# Covering a Two-Part Surface: A Helical Minibinder and a Response Regulator

The surface in question has two parts: a helix near the start of the target chain, and a loop that runs into a second helix near its end. The target is a LytR/AlgR family response regulator transcription factor from Flavobacterium, and the binder is a 64-residue minibinder.

Target sequence: MINKYKAIIVDDEINSILLLKHFIRRHCVNIEIIGEALTADSAVSLINKLEPDILLLDIWLHGKDIFEVLDHIKIYKAQAVFVTSHDEYALKAMKYIDIDYILKPVIIEDLIISVNRAVRKIEQKQYFDFNKGLQIRRKKNKSL

Starting binder sequence: MSEERRERRQALEFAEFVVLLAAENGGEVNARLVESVLRGYVRRSPSFAELFEEALRELEERRR

The two are predicted to dock like this:
């Protein structure tokens, strides 16, 4: 019996959303996409309303950094997989706080591995800490 | 061999995506969307362009 985990995709690029949906439908049969958001603010509203299990999050959304709004997410039983382009600064920040990520353009094998890891963590009751956004912003504000 | 098989799989899956997208839009494909994603794959592996075109030809032949 396959359990369905509810996922939301947050990305301002429609081609990224369409591609992710295609790959997930074909290769991640235990995942149901229940919503998509194109902006950081609409993502927060949708996530808090629908209470997904898995978030597939782009970092840059129309020039706004998703980390600026993560602490507005009020659910606490979800995992996050970041799907990001070649923003070197964001990649460095993600390594400091051990964030799971996939580089664009999405490679199917990377997606399957990351989604399966997120599912495994949920089954072990390990969830993403949405206060990490504050930690990332504090590091960006320090002059070192 | 394993790397070549992975790249061919990726090209076939992307080609299937393009074909399905076109079928859903009455045979039309948003070329800008496809080109943007394709450029990303080609930047990672220049041989991807040829593999993608081979995959498209194979899928078109199967539809006949």
């Amino acid at each position: 019996m396959i359990n369905k985990y509810k996922a939301i995709i947050v990305d301002d690029e429609i081609n990224s959303i369409l591609l992710l949906k295609h790959f997930i439908r074909r290769h991640c049969v235990n995942i149901e996409i229940i919503g998509e958001a194109l902006t950081a603010d609409s993502a927060v509203s949708l996530i808090n309303k629908l209470e997904p299990d898995i978030l597939l999050l782009d970092i840059w959304l129309h020039g706004k950094d998703i980390f600026e709004v993560l602490d507005h997410i009020k659910i606490y039983k979800a995992q996050a997989v970041f799907v990001t382009s070649h923003d070197e600064y964001a990649l460095k920040a993600m390594k400091y706080i051990d964030i799971d990520y996939i580089l664009k353009p999405v490679i199917i094998e990377d997606l399957i591995i990351s989604v399966n890891r997120a599912v495994r963590k949920i089954e072990q009751k390990q969830y993403f800490d949405f206060n990490k956004g504050l930690q990332i912003r504090r590091k960006k504000n320090k002059s070192l | 061999m394993s790397e070549e098989r992975r790249e061919r799989r990726q090209a076939l899956e992307f080609a299937e995506f393009v074909v399905l997208l076109a079928a859903e839009n009455g045979g039309e494909v948003n070329a800008r969307l496809v080109e943007s994603v394709l450029r990303g794959y080609v930047r990672r592996s220049p041989s991807f362009a040829e593999l993608f075109e081979e995959a498209l030809r194979e899928l078109e032949e199967r539809r006949r």

On the target's first helix, the binder covers Asn15, Leu18, Leu19, His22, Phe23, Arg26 and His27. On the second part it covers Pro105, Val106, Ile107, Ile108 and Glu109. The surface is therefore greasy in places, rich in positive charge around Arg26, and negative at Glu109. Binder helices 1 and 2 both face it.

Structures and binding outcomes here all come from a model; none has been measured. Each variant is compared with the parent, the best design so far, and replaces it only if predicted binding is improved.

## R9Y and Q10P

What happens when two neighbors on binder helix 1 change together, Arg9 to tyrosine and Gln10 to proline?

Result: the pair is predicted to destabilize the complex strongly. In the parent, Arg9 forms a salt bridge with target Glu109, while Gln10 hydrogen-bonds to the backbone of Val106 and Ile108 and packs against Ile107. The model finds no reliable placement for the variant. Proline commonly disrupts helices, a likely cause, but the two mutations are not separated.

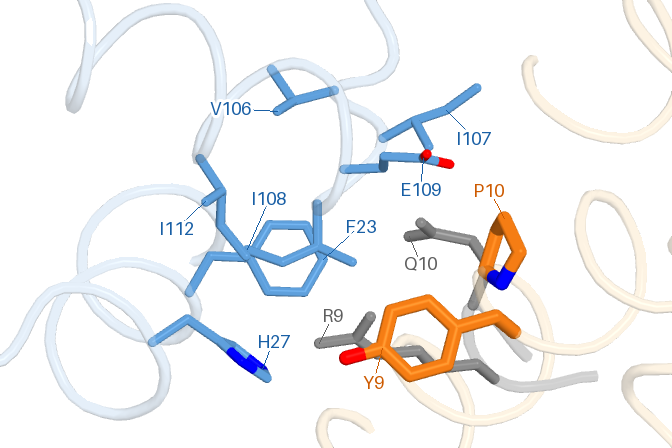
Close-up of R9Y and Q10P with target residues including Val106, Ile107 and Glu109; old side chains are gray, new ones orange and target residues blue. Dashes in these pictures mark polar contacts in a single prediction; the description keeps to bonds found in a majority of the models.

## S36G

Ser36 sits on binder helix 2. Does it matter if its small polar side chain is removed, leaving glycine?

Result: predicted binding is essentially unchanged. Ser36 only grazes target Asn15, and Gly36 has no steady contact. Arg44 also loses a hydrogen bond to the backbone of Leu103. With so little contact at the start, the serine probably had little to give up.

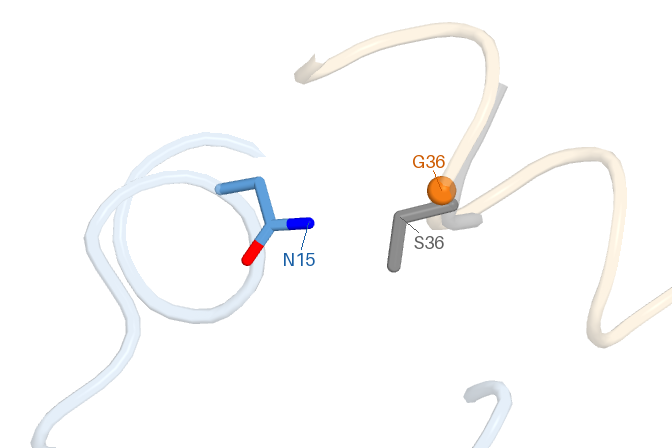
Close-up of S36G near target Asn15.

## E16D and F17L

On helix 1, Glu16 becomes the shorter aspartate and Phe17 becomes leucine. Can smaller side chains of similar character do the same work?

Result: predicted affinity is lower. Asp16 keeps the salt bridge with target Arg26 but loses the packing against it. Leu17 still meets Leu19 and His22, but no longer Leu18. Reduced size is a plausible reason, though the pair cannot say which position costs more.

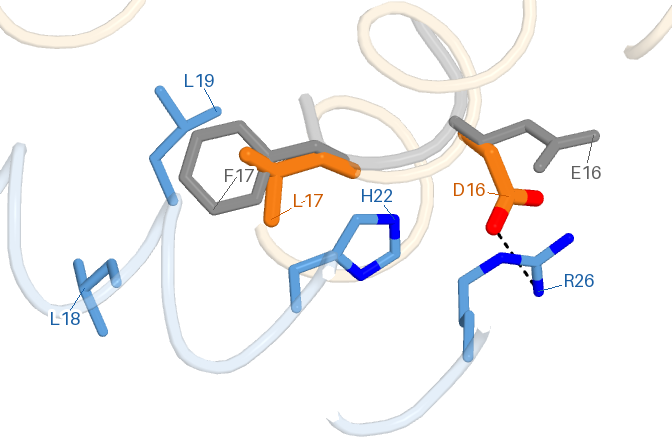
Close-up of E16D and F17L with target Leu18, Leu19, His22 and Arg26.

## F17I

Now Phe17 changes alone, to isoleucine. Is being hydrophobic enough here?

Result: the mutation is predicted to be very damaging. The parent's phenylalanine packs on target Leu18, Leu19 and His22; with Ile17, the model offers no trustworthy pose to compare. Isoleucine is greasy but smaller and not aromatic, so it may fill this patch poorly.

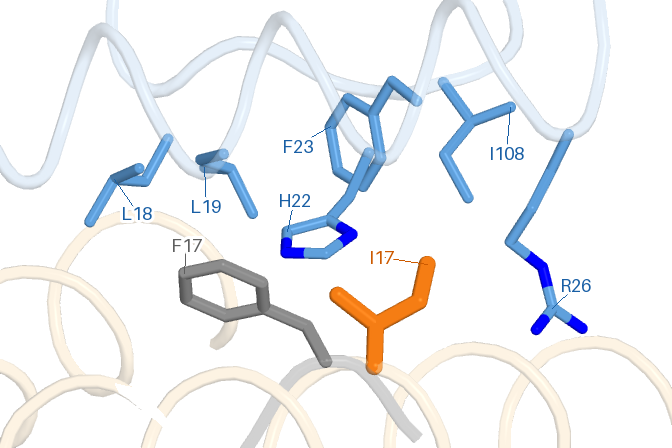
Close-up of F17I with target Leu18, Leu19, His22, Phe23, Arg26 and Ile108.

## Q10D and F17W

If position 17 receives a larger aromatic, tryptophan, while Gln10 becomes aspartate, what should we expect?

Result: predicted binding is greatly reduced. Gln10's backbone hydrogen bonds and Phe17's packing on the leucines and His22 have no dependable counterparts, because the variant's pose is uncertain. Tryptophan's extra bulk or aspartate's new charge could be at fault; this variant cannot tell them apart.

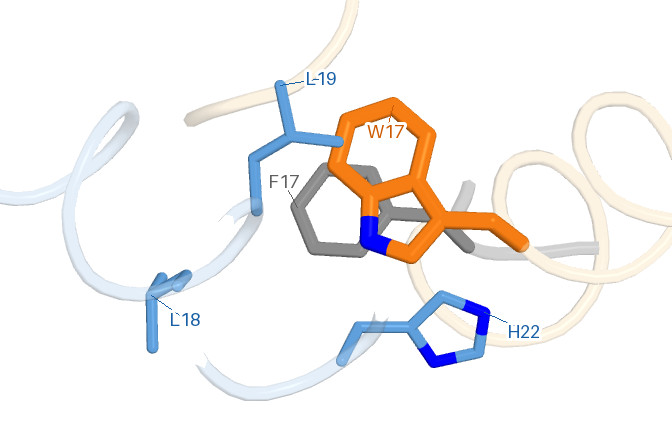
Close-up of F17W with target Leu18, Leu19 and His22.

## E13Q

Glutamine is nearly the same size as glutamate but carries no charge. What does that exchange do at position 13 on helix 1?

Result: it is predicted to be harmful. Glu13 forms a salt bridge with target Arg26, hydrogen-bonds to His27, and packs on His27 and Ile108. The model gives Gln13 no confident arrangement. Loss of the negative charge facing Arg26 is the simplest inference.

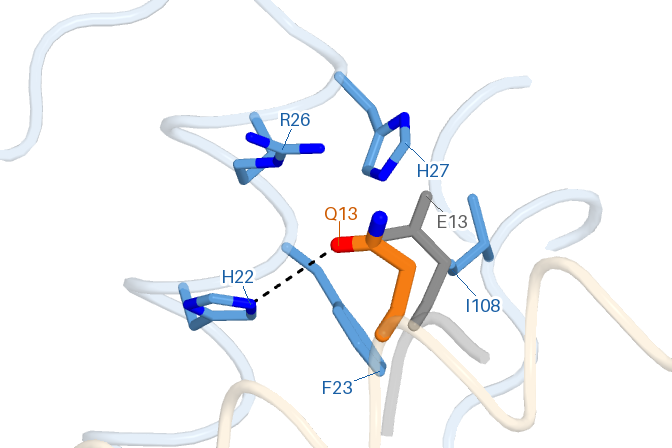
Close-up of E13Q with target His22, Phe23, Arg26, His27 and Ile108.

## L20A and V34Y

Here one side chain shrinks and another grows: Leu20 on helix 1 becomes alanine, and Val34 on helix 2 becomes tyrosine. Where does the balance fall?

Result: predicted binding is improved, and both mutations pass into the parent. Ala20 grazes target His22 much as Leu20 did, and Tyr34 just reaches Asn15. Phe17 gains a hydrogen bond from its backbone to His22, but Leu33 loses its packing on Asn15 and Arg44 loses its backbone hydrogen bonds. These mixed contacts do not explain the gain, nor assign it to either mutation.

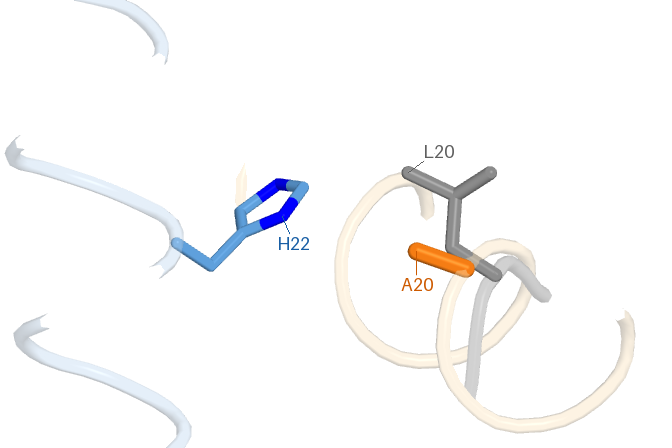
Close-up of L20A with target His22.

## R44D

Arg44 lies on helix 2. What if its positive charge is swapped for a negative one?

Result: the mutation is predicted to destabilize the complex by a wide margin. Yet in the current parent Arg44 has no steady target contact, and Asp44 yields no firm pose. Charge reversal may matter, but the contacts do not account for so large a drop.

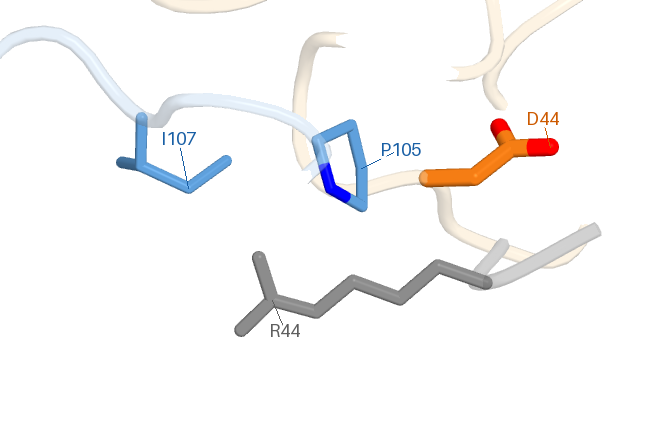
Close-up of R44D, laid onto the earlier design's pose, with target Pro105 and Ile107.

## E13D

Position 13 again, but this time the charge stays and the side chain shortens. Is aspartate an adequate stand-in for glutamate?

Result: predicted affinity is lower. Asp13 keeps the salt bridge with Arg26 and the hydrogen bond to His27, but no longer packs on His27. It gains packing on Ile108, while elsewhere Val37 loses Asn15 and Tyr41 loses Val106. Charge alone appears insufficient; the shorter reach may be the problem.

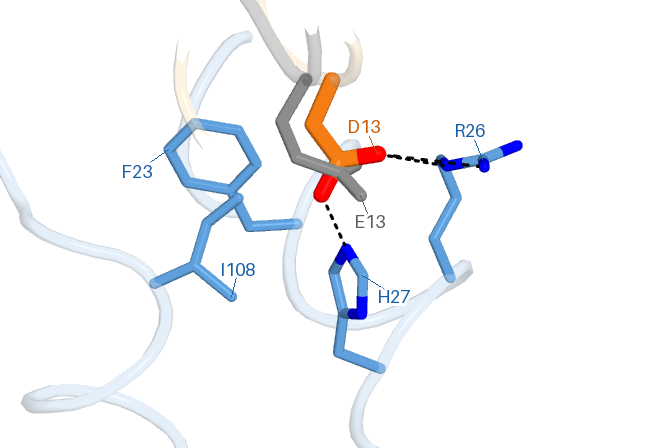
Close-up of E13D with target Phe23, Arg26, His27 and Ile108.

## Y34S

Take the parent's Tyr34 and replace it with serine. Does the aromatic ring matter?

Result: predicted binding is reduced. Tyr34 only brushes target Asn15, and Ser34 has no steady contact, although Leu33 regains packing on Asn15. The model favors tyrosine over serine here, perhaps for its size, but so light a contact explains the loss only in part.

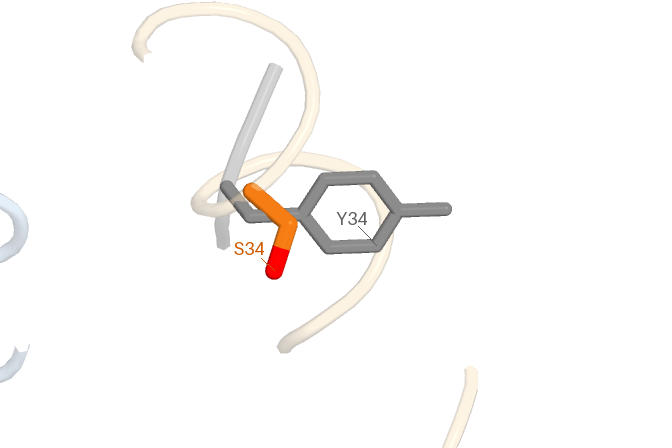
Close-up of Y34S, with no target residue close enough to be drawn.

## E13L and F17H

Glu13 becomes leucine, giving up charge for grease, while Phe17 becomes histidine, a smaller, more polar aromatic. Can the interface absorb both?

Result: the pair is predicted to be tolerated, with no real change. Leu13 loses the polar contacts with Arg26 and His27 but packs on Ile108. His17 still packs on Leu18, Leu19 and His22, without the backbone hydrogen bond. So charge at position 13 is not indispensable in every context; greasy contact may compensate.

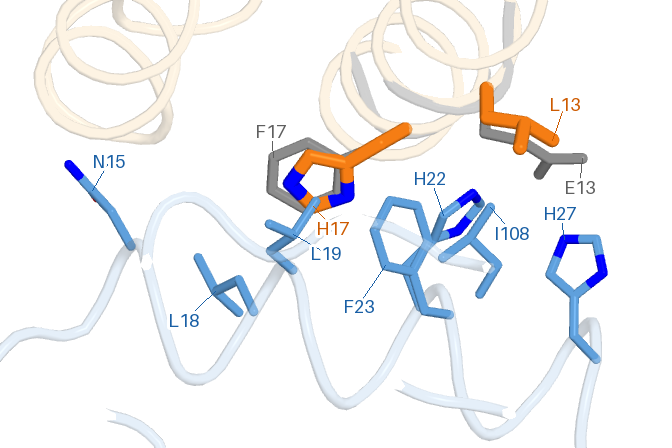
Close-up of E13L and F17H with target residues including Leu18, Leu19, His22 and Ile108.

## F17M and Y41N

Methionine is flexible and greasy; asparagine is small and polar. What follows when they replace Phe17 on helix 1 and Tyr41 on helix 2?

Result: predicted binding is severely reduced. Met17 packs on Leu19, His22 and Phe23 but loses Leu18. Asn41 keeps only Pro105, where Tyr41 also packed on Val106 and Ile107 and hydrogen-bonded to the Val106 backbone. Losing two aromatic rings is a reasonable suspect, with the blame unassigned.

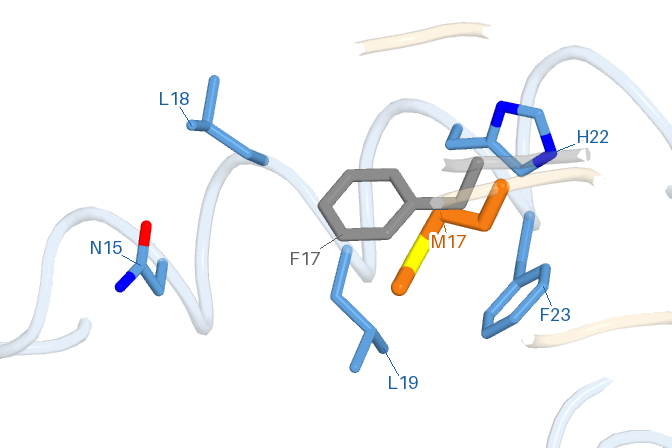
Close-up of F17M with target Asn15, Leu18, Leu19, His22 and Phe23.

## E16Y

Can an uncharged aromatic replace Glu16?

Result: the mutation is predicted to be harmless, neither raising nor lowering binding noticeably. The salt bridge with target Arg26 gives way to tyrosine packing on that same residue. One kind of contact seems to substitute for the other.

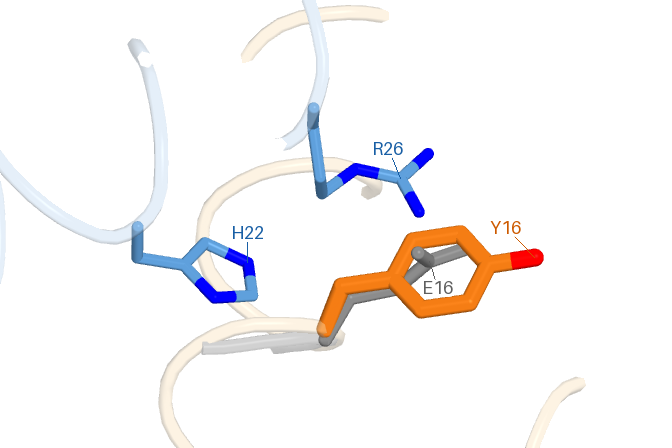
Close-up of E16Y with target His22 and Arg26.

## L21Q

Leu21, on helix 1, becomes glutamine. What does a polar side chain do in its place?

Result: it is predicted to be advantageous, and L21Q joins the parent. Both residues only skim target Leu18, while Tyr34 now packs on Asn15. A polar residue may suit a position with so little greasy contact, though the direct contacts hardly explain the gain.

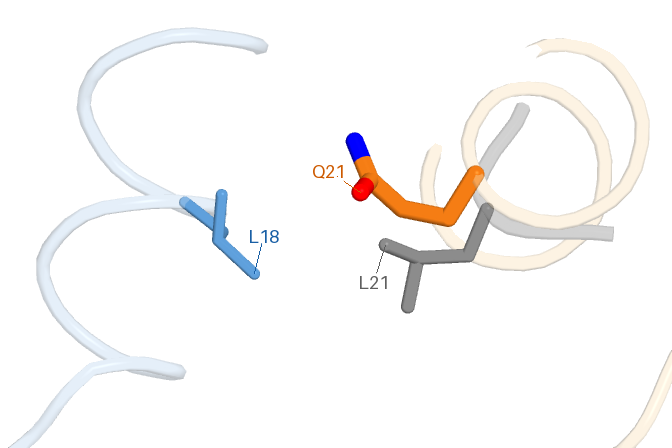
Close-up of L21Q with target Leu18.

## V37L

Val37 on helix 2 becomes leucine, a slightly larger hydrophobic residue. Does the extra size count?

Result: the mutation is predicted to stabilize the complex, and it too is carried forward. Val37 merely grazes Asn15 and Leu19; Leu37 packs on both, and Gln21 now packs on Leu18. The added greasy surface is a sensible explanation.

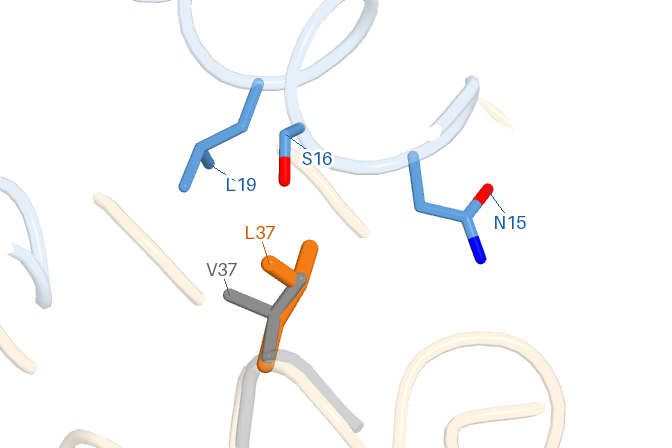
Close-up of V37L with target Asn15, Ser16 and Leu19.

## E16K and F17H

What if Glu16 becomes lysine, reversing its charge, while Phe17 becomes histidine?

Result: the combination is predicted to be highly damaging. Glu16 lightly touches His22 and Arg26, and Phe17 packs on Leu18, Leu19 and His22; the variant has no convincing pose. Lysine's positive charge near Arg26 may repel, but the pair leaves this unproven.

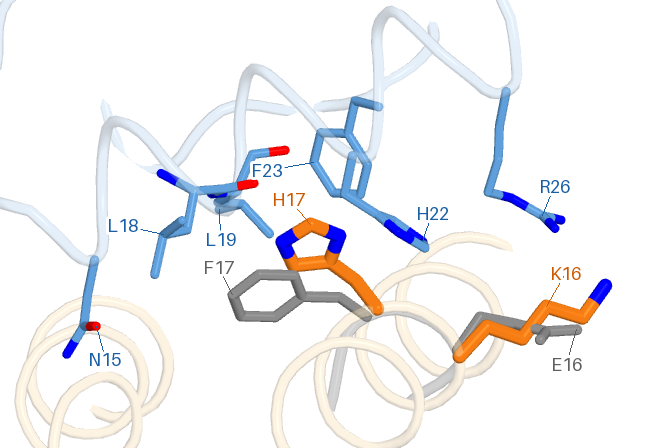
Close-up of E16K and F17H, laid onto the earlier design's pose, with target residues including Leu18, Leu19, His22 and Arg26.

## Q10Y

Does Gln10 have to be glutamine, or can tyrosine take over?

Result: predicted affinity stays about level. Tyr10 gives up the hydrogen bonds to the Val106 and Ile108 backbone, but packs on Ile107, Ile108 and Glu109 and hydrogen-bonds to Glu109. New contacts probably offset the lost ones, including Arg6's packing on Glu109.

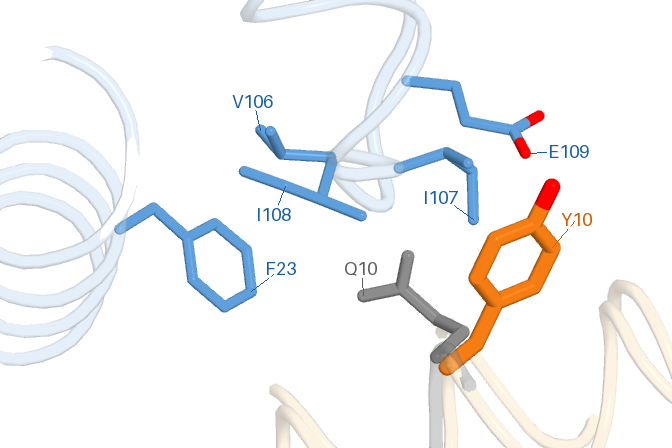
Close-up of Q10Y with target Phe23, Val106, Ile107, Ile108 and Glu109.

## Q10R

And if Gln10 becomes arginine, long and positively charged?

Result: again, predicted binding is unchanged to any meaningful degree. Arg10 loses the backbone hydrogen bonds but packs on Ile107 and forms a salt bridge with Glu109. Opposite charges plausibly make up the difference, while Arg6 loses its own packing on Glu109.

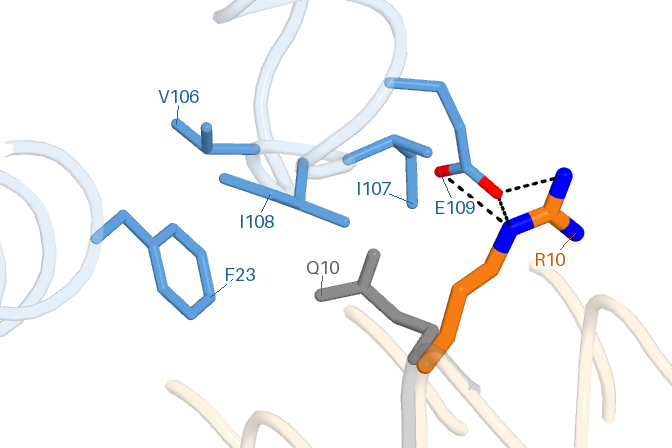
Close-up of Q10R with target Phe23, Val106, Ile107, Ile108 and Glu109.

## A20D and L33K

Finally, two charges arrive: Ala20 on helix 1 becomes aspartate, and Leu33 on helix 2 becomes lysine. Do they disturb the interface?

Result: the pair is predicted to be tolerated, leaving binding much the same. Asp20 packs on His22, and Lys33 keeps the hydrogen bond from its backbone to Asn15. That bond does not depend directly on side-chain identity, which may be why L33K is accommodated.

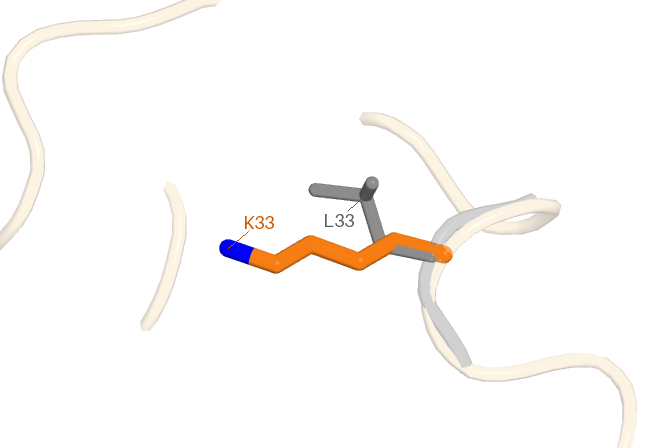
Close-up of L33K, with no target residue close enough to be drawn.

## The best design

The overall best is the parent after V37L, carrying L20A, L21Q, V34Y and V37L. Its predicted affinity is much higher than the starting design's.

Final binder sequence: MSEERRERRQALEFAEFVVAQAAENGGEVNARLYESLLRGYVRRSPSFAELFEEALRELEERRR

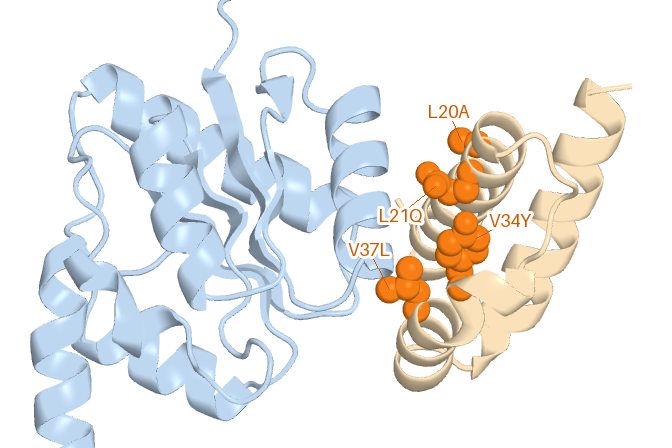
The whole final complex, with the target pale blue, the binder pale orange, and side chains that differ from the start as orange spheres.

## What this target wants from a binder

The predictions favor a large aromatic at position 17, against Leu18, Leu19 and His22. Phenylalanine is the safest choice: isoleucine fails alone, and histidine holds up beside E13L but not beside E16K. At position 13, glutamate suits Arg26 and His27 better than glutamine or aspartate, though leucine is tolerated alongside F17H.

On helix 2, leucine at 37 is favored over valine against Asn15 and Leu19, and tyrosine at 34 over serine. Tyr41 covers the Pro105 to Ile107 loop and looks worth keeping, although it was changed only together with Phe17. Arg44 should not become aspartate, even if the reason stays unclear.

Position 10 is adaptable: glutamine, tyrosine and arginine all serve next to Ile107 and Glu109. Proline and aspartate there appear only in failing pairs, so caution is wise but proof is lacking. Position 16 accepts glutamate or tyrosine near Arg26; lysine is suspect. Positions 20, 33 and 36 look permissive, and are better places to adjust other properties than the aromatic and charged core of the interface.